Our target is the LysR substrate-binding domain-containing protein from Sphingomonadales.

Target sequence: MSRAIAINASVAEVTDYCAKQDLGISVIEPLTSGGTRVVLNNVPDTEALRRGMKARVIETPVVRSSLYVCRMPKSYL

Starting nanobody, numbered sequentially along the chain: DVQLQESGGGLVQAGGSLRLSCAASGSVLNNIVIGWWRQAPGKEREFVARIFIRIGTELADSVKGRFTISIDSAENTLALQMNRLKPEDTAVYYCFAFDNRMYWGQGTQVTVSS

Co-folded model of the target and the binder:
Amino acid sequence: MSRAIAINASVAEVTDYCAKQDLGISVIEPLTSGGTRVVLNNVPDTEALRRGMKARVIETPVVRSSLYVCRMPKSYL
Amino acid sequence: DVQLQESGGGLVQAGGSLRLSCAASGSVLNNIVIGWWRQAPGKEREFVARIFIRIGTELADSVKGRFTISIDSAENTLALQMNRLKPEDTAVYYCFAFDNRMYWGQGTQVTVSS
């Protein structure tokens, strides 16, 4: 189970939902293909978001902006 | 824990300007969003302006063109520049931040006289 999920909603909409439901966000970014990619602090919170915004979850492949693809090497984990 | 402290509130005449500041105990850039809400007497808290860090800015329609929100990363402060103030802008203004939970300041009073 991944902590990452794509939602067919704006960054603001996803952030507002998470703040209201007390779901901690680790990373959030707009998607070039539309919608928002969000990484929550844990899998249970990600599944809570998936359930709460079920109608807006994007299950198809998405296109991420190169602005937001920078990640830490695995050796730091 | 983020601790937030507002300053810069006061009494100003309609048409005037005021600049609010919010000092944060942790880096403002480590939040998902940071911004301002306000609460007028007898009303619920109302969104004013916010910055989604490294993404963009959002302002409430009622303050667009009059208010500007910014971050001074060197001073680690959030600012709200309020121009062309109206009596209906009278409220307690709260700084807020969100990362894993919401953090609020204690508020600063802004009073706009006609």
């Amino acid at each position: 189970m991944s902590r990452a999920i794509a939602i067919n909603a704006s960054v603001a909409e996803v952030t507002d939902y998470c703040a209201k439901q007390d779901l901690g966000i680790s990373v959030i970014e707009p998607l070039t293909s539309g919608g928002t990619r969000v990484v929550l602090n844990n899998v249970p919170d990600t599944e809570a978001l998936r359930r709460g915004m079920k109608a807006r979850v994007i299950e198809t492949p998405v296109v991420r902006s190169s602005l937001y693809v920078c990640r830490m090497p695995k050796s730091y984990l | 824990d983020v601790q937030l402290q507002e300053s810069g509130g006061g009494l100003v005449q309609a048409g005037g300007s005021l600049r609010l500041s919010c000092a944060a105990s942790g880096s403002v850039l480590n939040n998902i969003v940071i911004g301002w809400w306000r609460q007028a007497p007898g009303k619920e808290r109302e969104f004013v302006a916010r910055i989604f860090i490294r993404i963009g800015t959002e302002l409430a329609d009622s303050v667009k063109g009059r208010f500007t929100i910014s971050i001074d990363s060197a001073e680690n402060t959030l600012a709200l520049q309020m121009n062309r103030l109206k009596p209906e802008d009278t409220a307690v203004y709260y700084c807020f931040a969100f990362d894993n939970r919401m953090y609020w300041g204690q508020g600063t009073q802004v009073t706009v006289s006609s």

Every structure and binding effect we discuss comes from computation, not measurement.

## Positions 52 and 55

If we introduce F to Y at position 52 and I to V at position 55, we see looser predicted binding. In the binder's CDR2, F52 rests on the target's V11, A12 and T15, and I55 on its V11, I28 and P30. The candidate has no reliable pose, and either the added hydroxyl or the shorter side chain could be responsible.

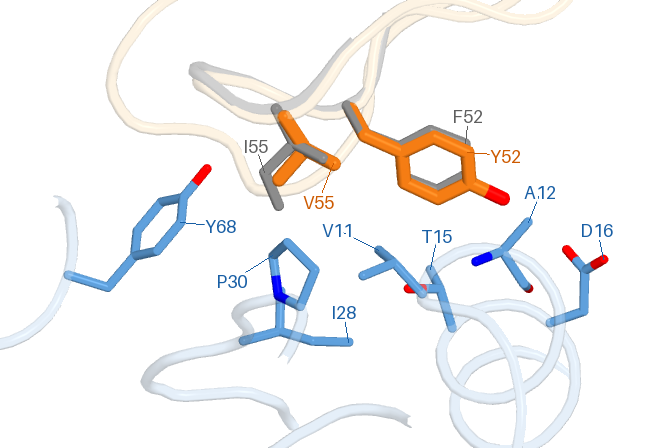
F to Y at 52 and I to V at 55 near target V11, T15 and P30, with old side chains gray, new ones orange and target residues blue. Dashes in these pictures mark polar contacts in a single prediction; some don't hold up in repeat predictions, and the text doesn't count them.

## Position 58

E to I at position 58: probably a worse binder, says the prediction. The binder's E58 only grazes target A12, and the candidate cannot be placed with confidence, so the contacts leave this unexplained.

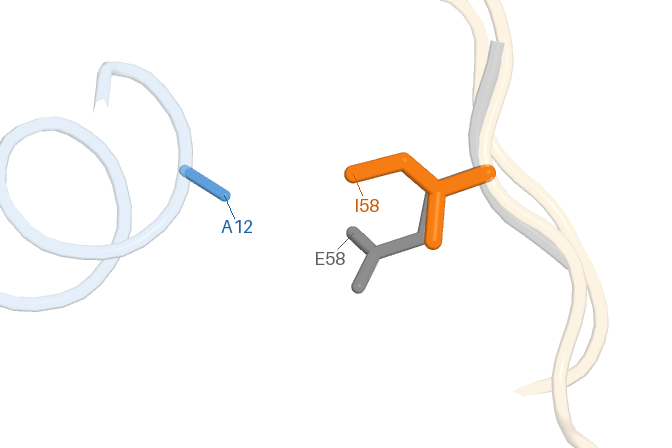
E to I at 58, beside target A12.

## Position 98

Judged against the parent sequence, our best so far, F to L at position 98 diminishes predicted binding. F98, in the binder's CDR3, lies across the target's T15, C18, A19 and I25. With leucine the pose is uncertain, perhaps because it cannot cover that patch as a broad ring does.

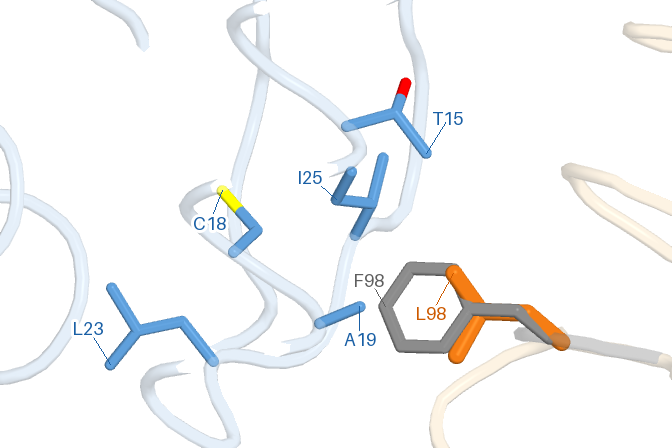
F to L at 98, among target T15, C18, A19 and I25.

## Position 50

If we introduce R to F at position 50, modelled binding loosens. The binder's R50 forms a salt bridge with D16 on a target helix. Phenylalanine has no charge to offer that aspartate, which may be why no clear pose emerges.

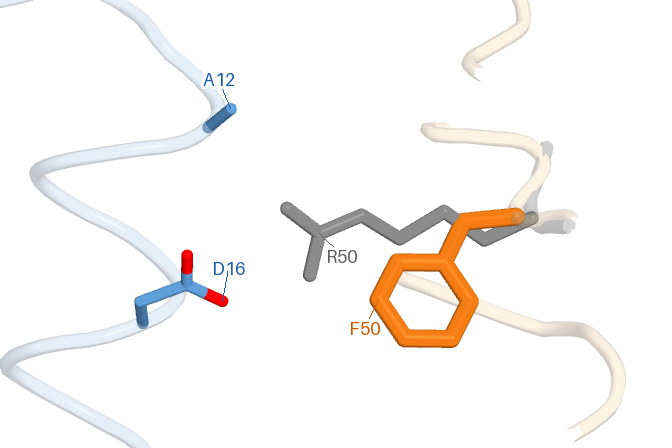
R to F at 50, near target A12 and D16.

## Position 52

F to L at position 52: a likely step down in computed binding. Where the binder's ring meets target V11, A12 and T15, leucine gives no dependable pose. Being hydrophobic is apparently not enough here.

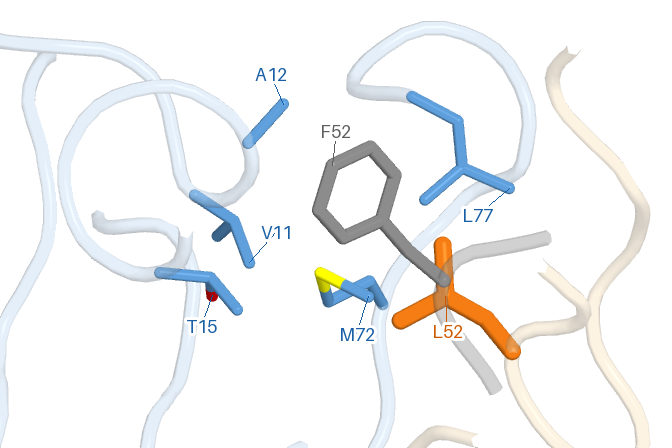
F to L at 52, with target V11, A12 and T15.

## Position 102

Compared with the parent sequence, M to Q at position 102 improves predicted binding. Methionine in CDR3 simply leans on target A19. Glutamine keeps that contact and adds a hydrogen bond to the A19 backbone, plausibly because it puts an amide at a similar reach. We carry Q102 forward.

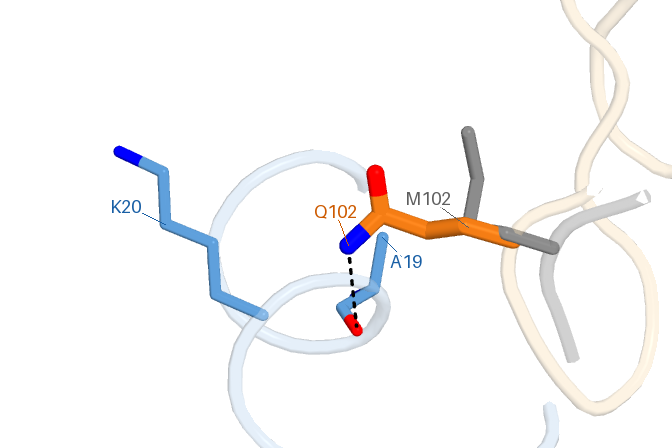
M to Q at 102, beside target A19 and K20.

## Positions 30 and 52

If we introduce N to P at position 30 and F to G at position 52, predicted binding is far looser. The binder's N30, in CDR1, has no steady target contact, while F52 covers target V11, A12 and T15. Glycine removes that ring and proline may distort CDR1, but we have no trustworthy pose and cannot separate their effects.

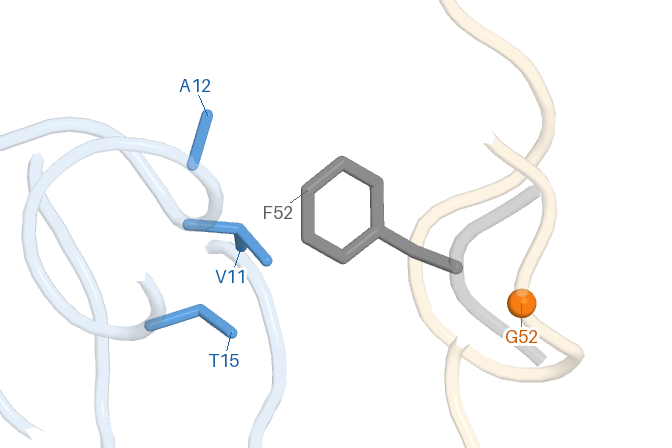
F to G at 52, facing target V11, A12 and T15.

## Position 32

I to Y at position 32: expected to be a much worse binder. I32, in CDR1, nestles against the target's I25 and I28. The candidate finds no convincing pose, suggesting that a large ring fits poorly against those branched side chains.

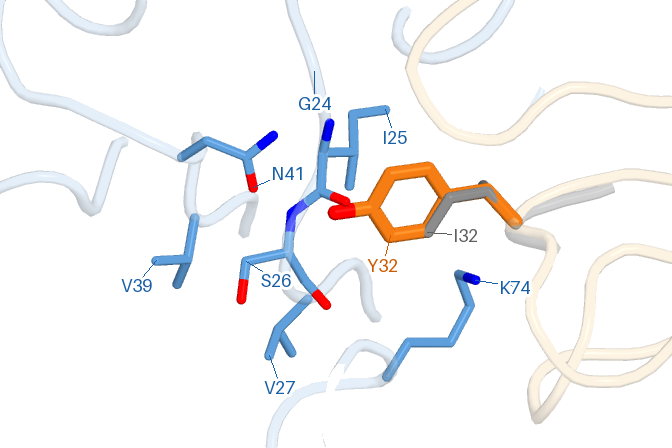
I to Y at 32, near target I25, S26 and V27.

## Positions 32 and 100

Against the parent sequence, I to F at position 32 with N to K at position 100 greatly diminishes computed binding. In the parent sequence, I32 touches target I25 and I28, and N100 hydrogen-bonds to target N41. The candidate's placement is unresolved, and the cause could be the ring, the new charge or both.

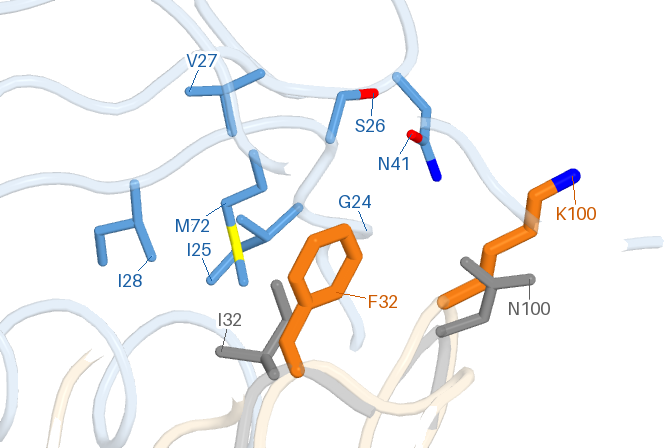
I to F at 32 and N to K at 100, with target I25, I28 and N41.

## Position 99

If we introduce D to G at position 99, we see much tighter predicted binding. In the current parent sequence, D99 only brushes target G24 and I25. Glycine makes a backbone-to-backbone hydrogen bond with I25, as aspartate does in the starting design. Shedding the side chain may let CDR3 settle more comfortably along this target loop. We keep G99 alongside Q102.

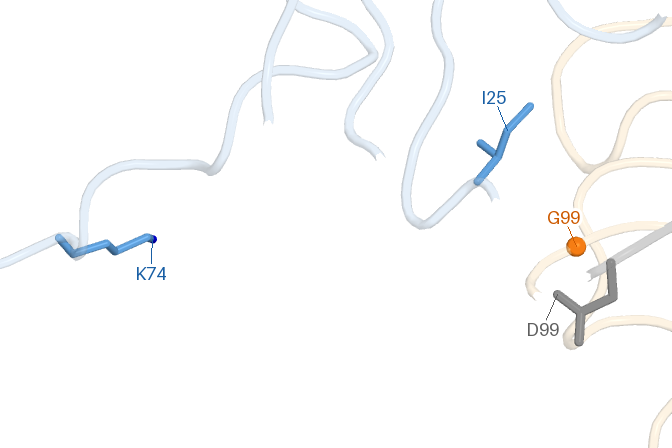
D to G at 99, with target I25 and K74.

## Position 50

R to N at position 50: probably a far worse binder, by the computation. Arginine's salt bridge to target D16 gives way to an uncertain pose. Asparagine is polar but short and neutral, so together with the phenylalanine result, this suggests that the positive charge matters.

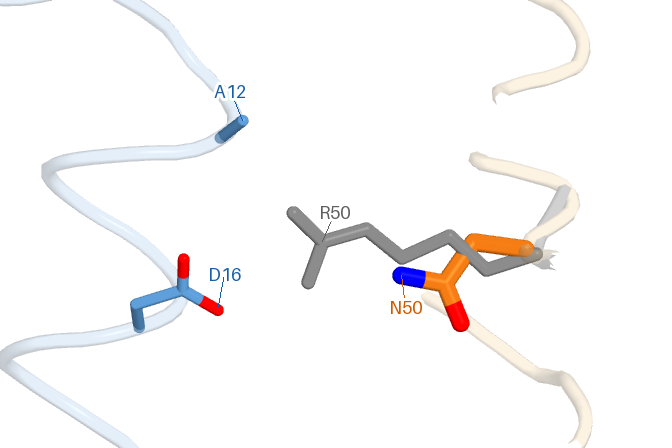
R to N at 50, near target A12 and D16.

## Positions 55 and 100

Judged against the parent sequence, I to Q at position 55 with N to M at position 100 improves modelled binding. The binder's I55 sits against target I28, P30 and Y68, whereas Q55 contacts V11 and P30 and hydrogen-bonds to Y68. The binder's N100 by now only skims target G24, I25 and N41, whereas M100 makes backbone hydrogen bonds with I25 and N41.

Nearby, binder R54 gains contact with target Y68, and binder F98 with target G24. Both loops seem better seated, though neither substitution can take the credit alone. We carry both forward.

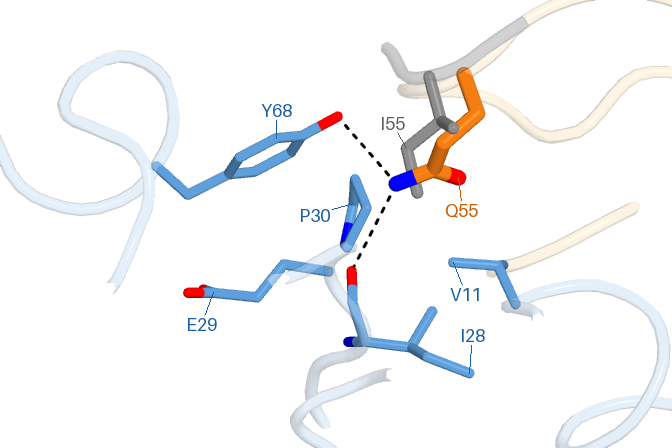
I to Q at 55, among target V11, I28, P30 and Y68.

## Positions 33 and 100

If we introduce V to D at position 33 and M to K at position 100, predicted binding falls sharply. The binder's V33 hardly reaches target T15, while M100 bonds through its backbone to target I25 and N41. No reliable pose remains. Either new charge might be poorly accommodated, and once again lysine is not tested alone.

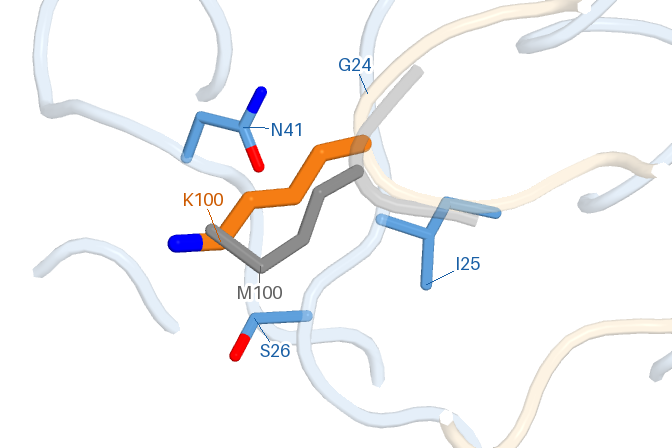
M to K at 100, near target G24, I25, S26 and N41.

## Position 99

G to R at position 99: predicted to be a much poorer binder. Arginine keeps the backbone bond with target I25 and adds a hydrogen bond to the backbone of target S26, while binder Q102 gains packing against target A19. However, binder M100 loses its backbone bond with I25, and binder Q55 loses contact with target P30. A long side chain here seems to unsettle the wider interface.

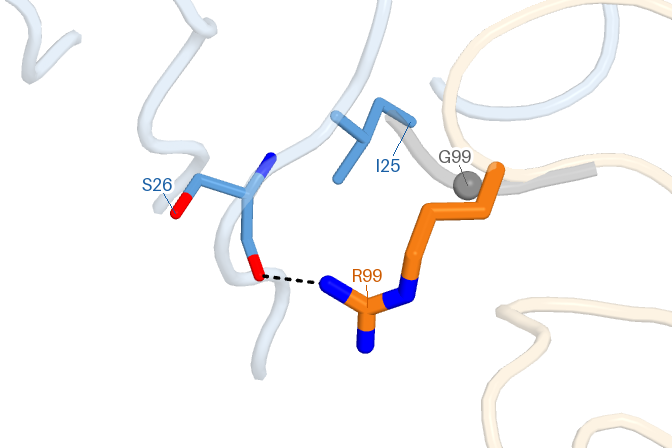
G to R at 99, beside target I25 and S26.

## Position 58

Relative to the parent sequence, E to L at position 58 greatly weakens computed binding. The binder's E58 has only a glancing contact with target A12, and the candidate's pose is unclear, so contacts again tell us little. Since isoleucine also loses ground, this position may prefer a charged or polar residue.

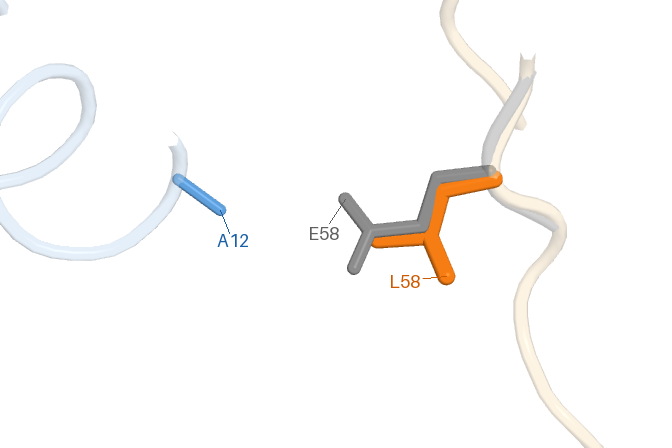
E to L at 58, beside target A12.

## Position 32

If we introduce I to Y at position 32 into the current parent sequence, predicted binding is far looser. Isoleucine's fit against target I25 and I28 again gives way to an unsettled pose. The gains elsewhere apparently do not make room for tyrosine.

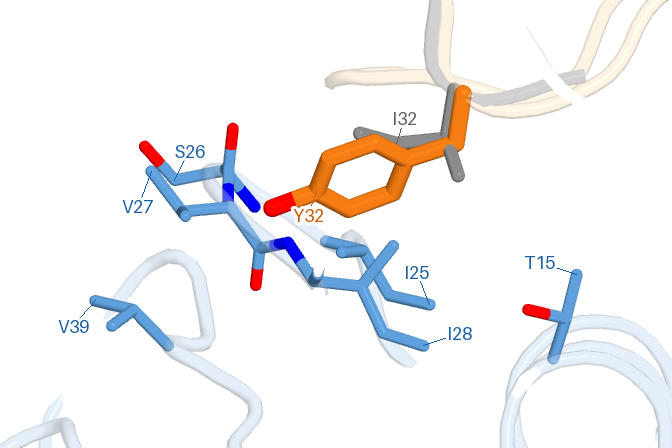
I to Y at 32, near target T15, I25, V27 and I28.

## What the predictions favor

Our best candidate carries I to Q at position 55, D to G at 99, N to M at 100 and M to Q at 102. It has a confidently modelled interface and is predicted to bind far better than the start.

Its sequence: DVQLQESGGGLVQAGGSLRLSCAASGSVLNNIVIGWWRQAPGKEREFVARIFIRQGTELADSVKGRFTISIDSAENTLALQMNRLKPEDTAVYYCFAFGMRQYWGQGTQVTVSS

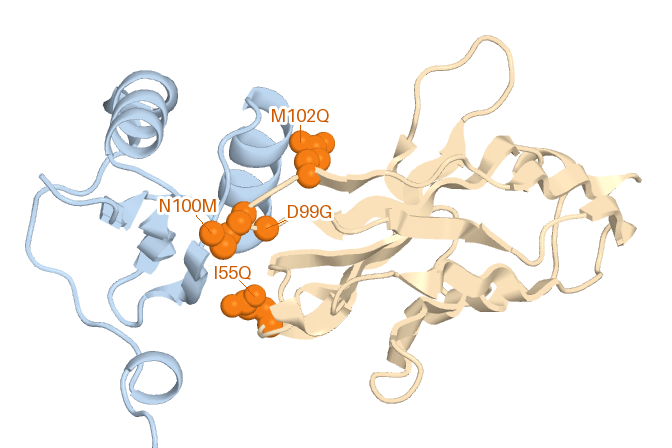
The whole final complex, with the target pale blue, the binder pale orange and side chains that differ from the start as orange spheres.

So what does this target want? The predictions favor closely fitted hydrophobic side chains: phenylalanine at binder positions 52 and 98 along the target helix from V11 to A19, and isoleucine at 32 against target I25 and I28. Arginine at 50 supplies the charge for target D16.

Around that core, they favor hydrogen bonds. Glutamines at binder positions 55 and 102 reach target Y68 and the A19 backbone, respectively, and binder R54 also engages Y68. Glycine at 99 and methionine at 100 pair their backbones with target I25, although the evidence supports Q55 and M100 only as a pair.

In the binder, the predictions argue against aromatic rings at 32, neutral residues at 50, replacing either phenylalanine, hydrophobic residues at 58, and a bulky or charged side chain at 99.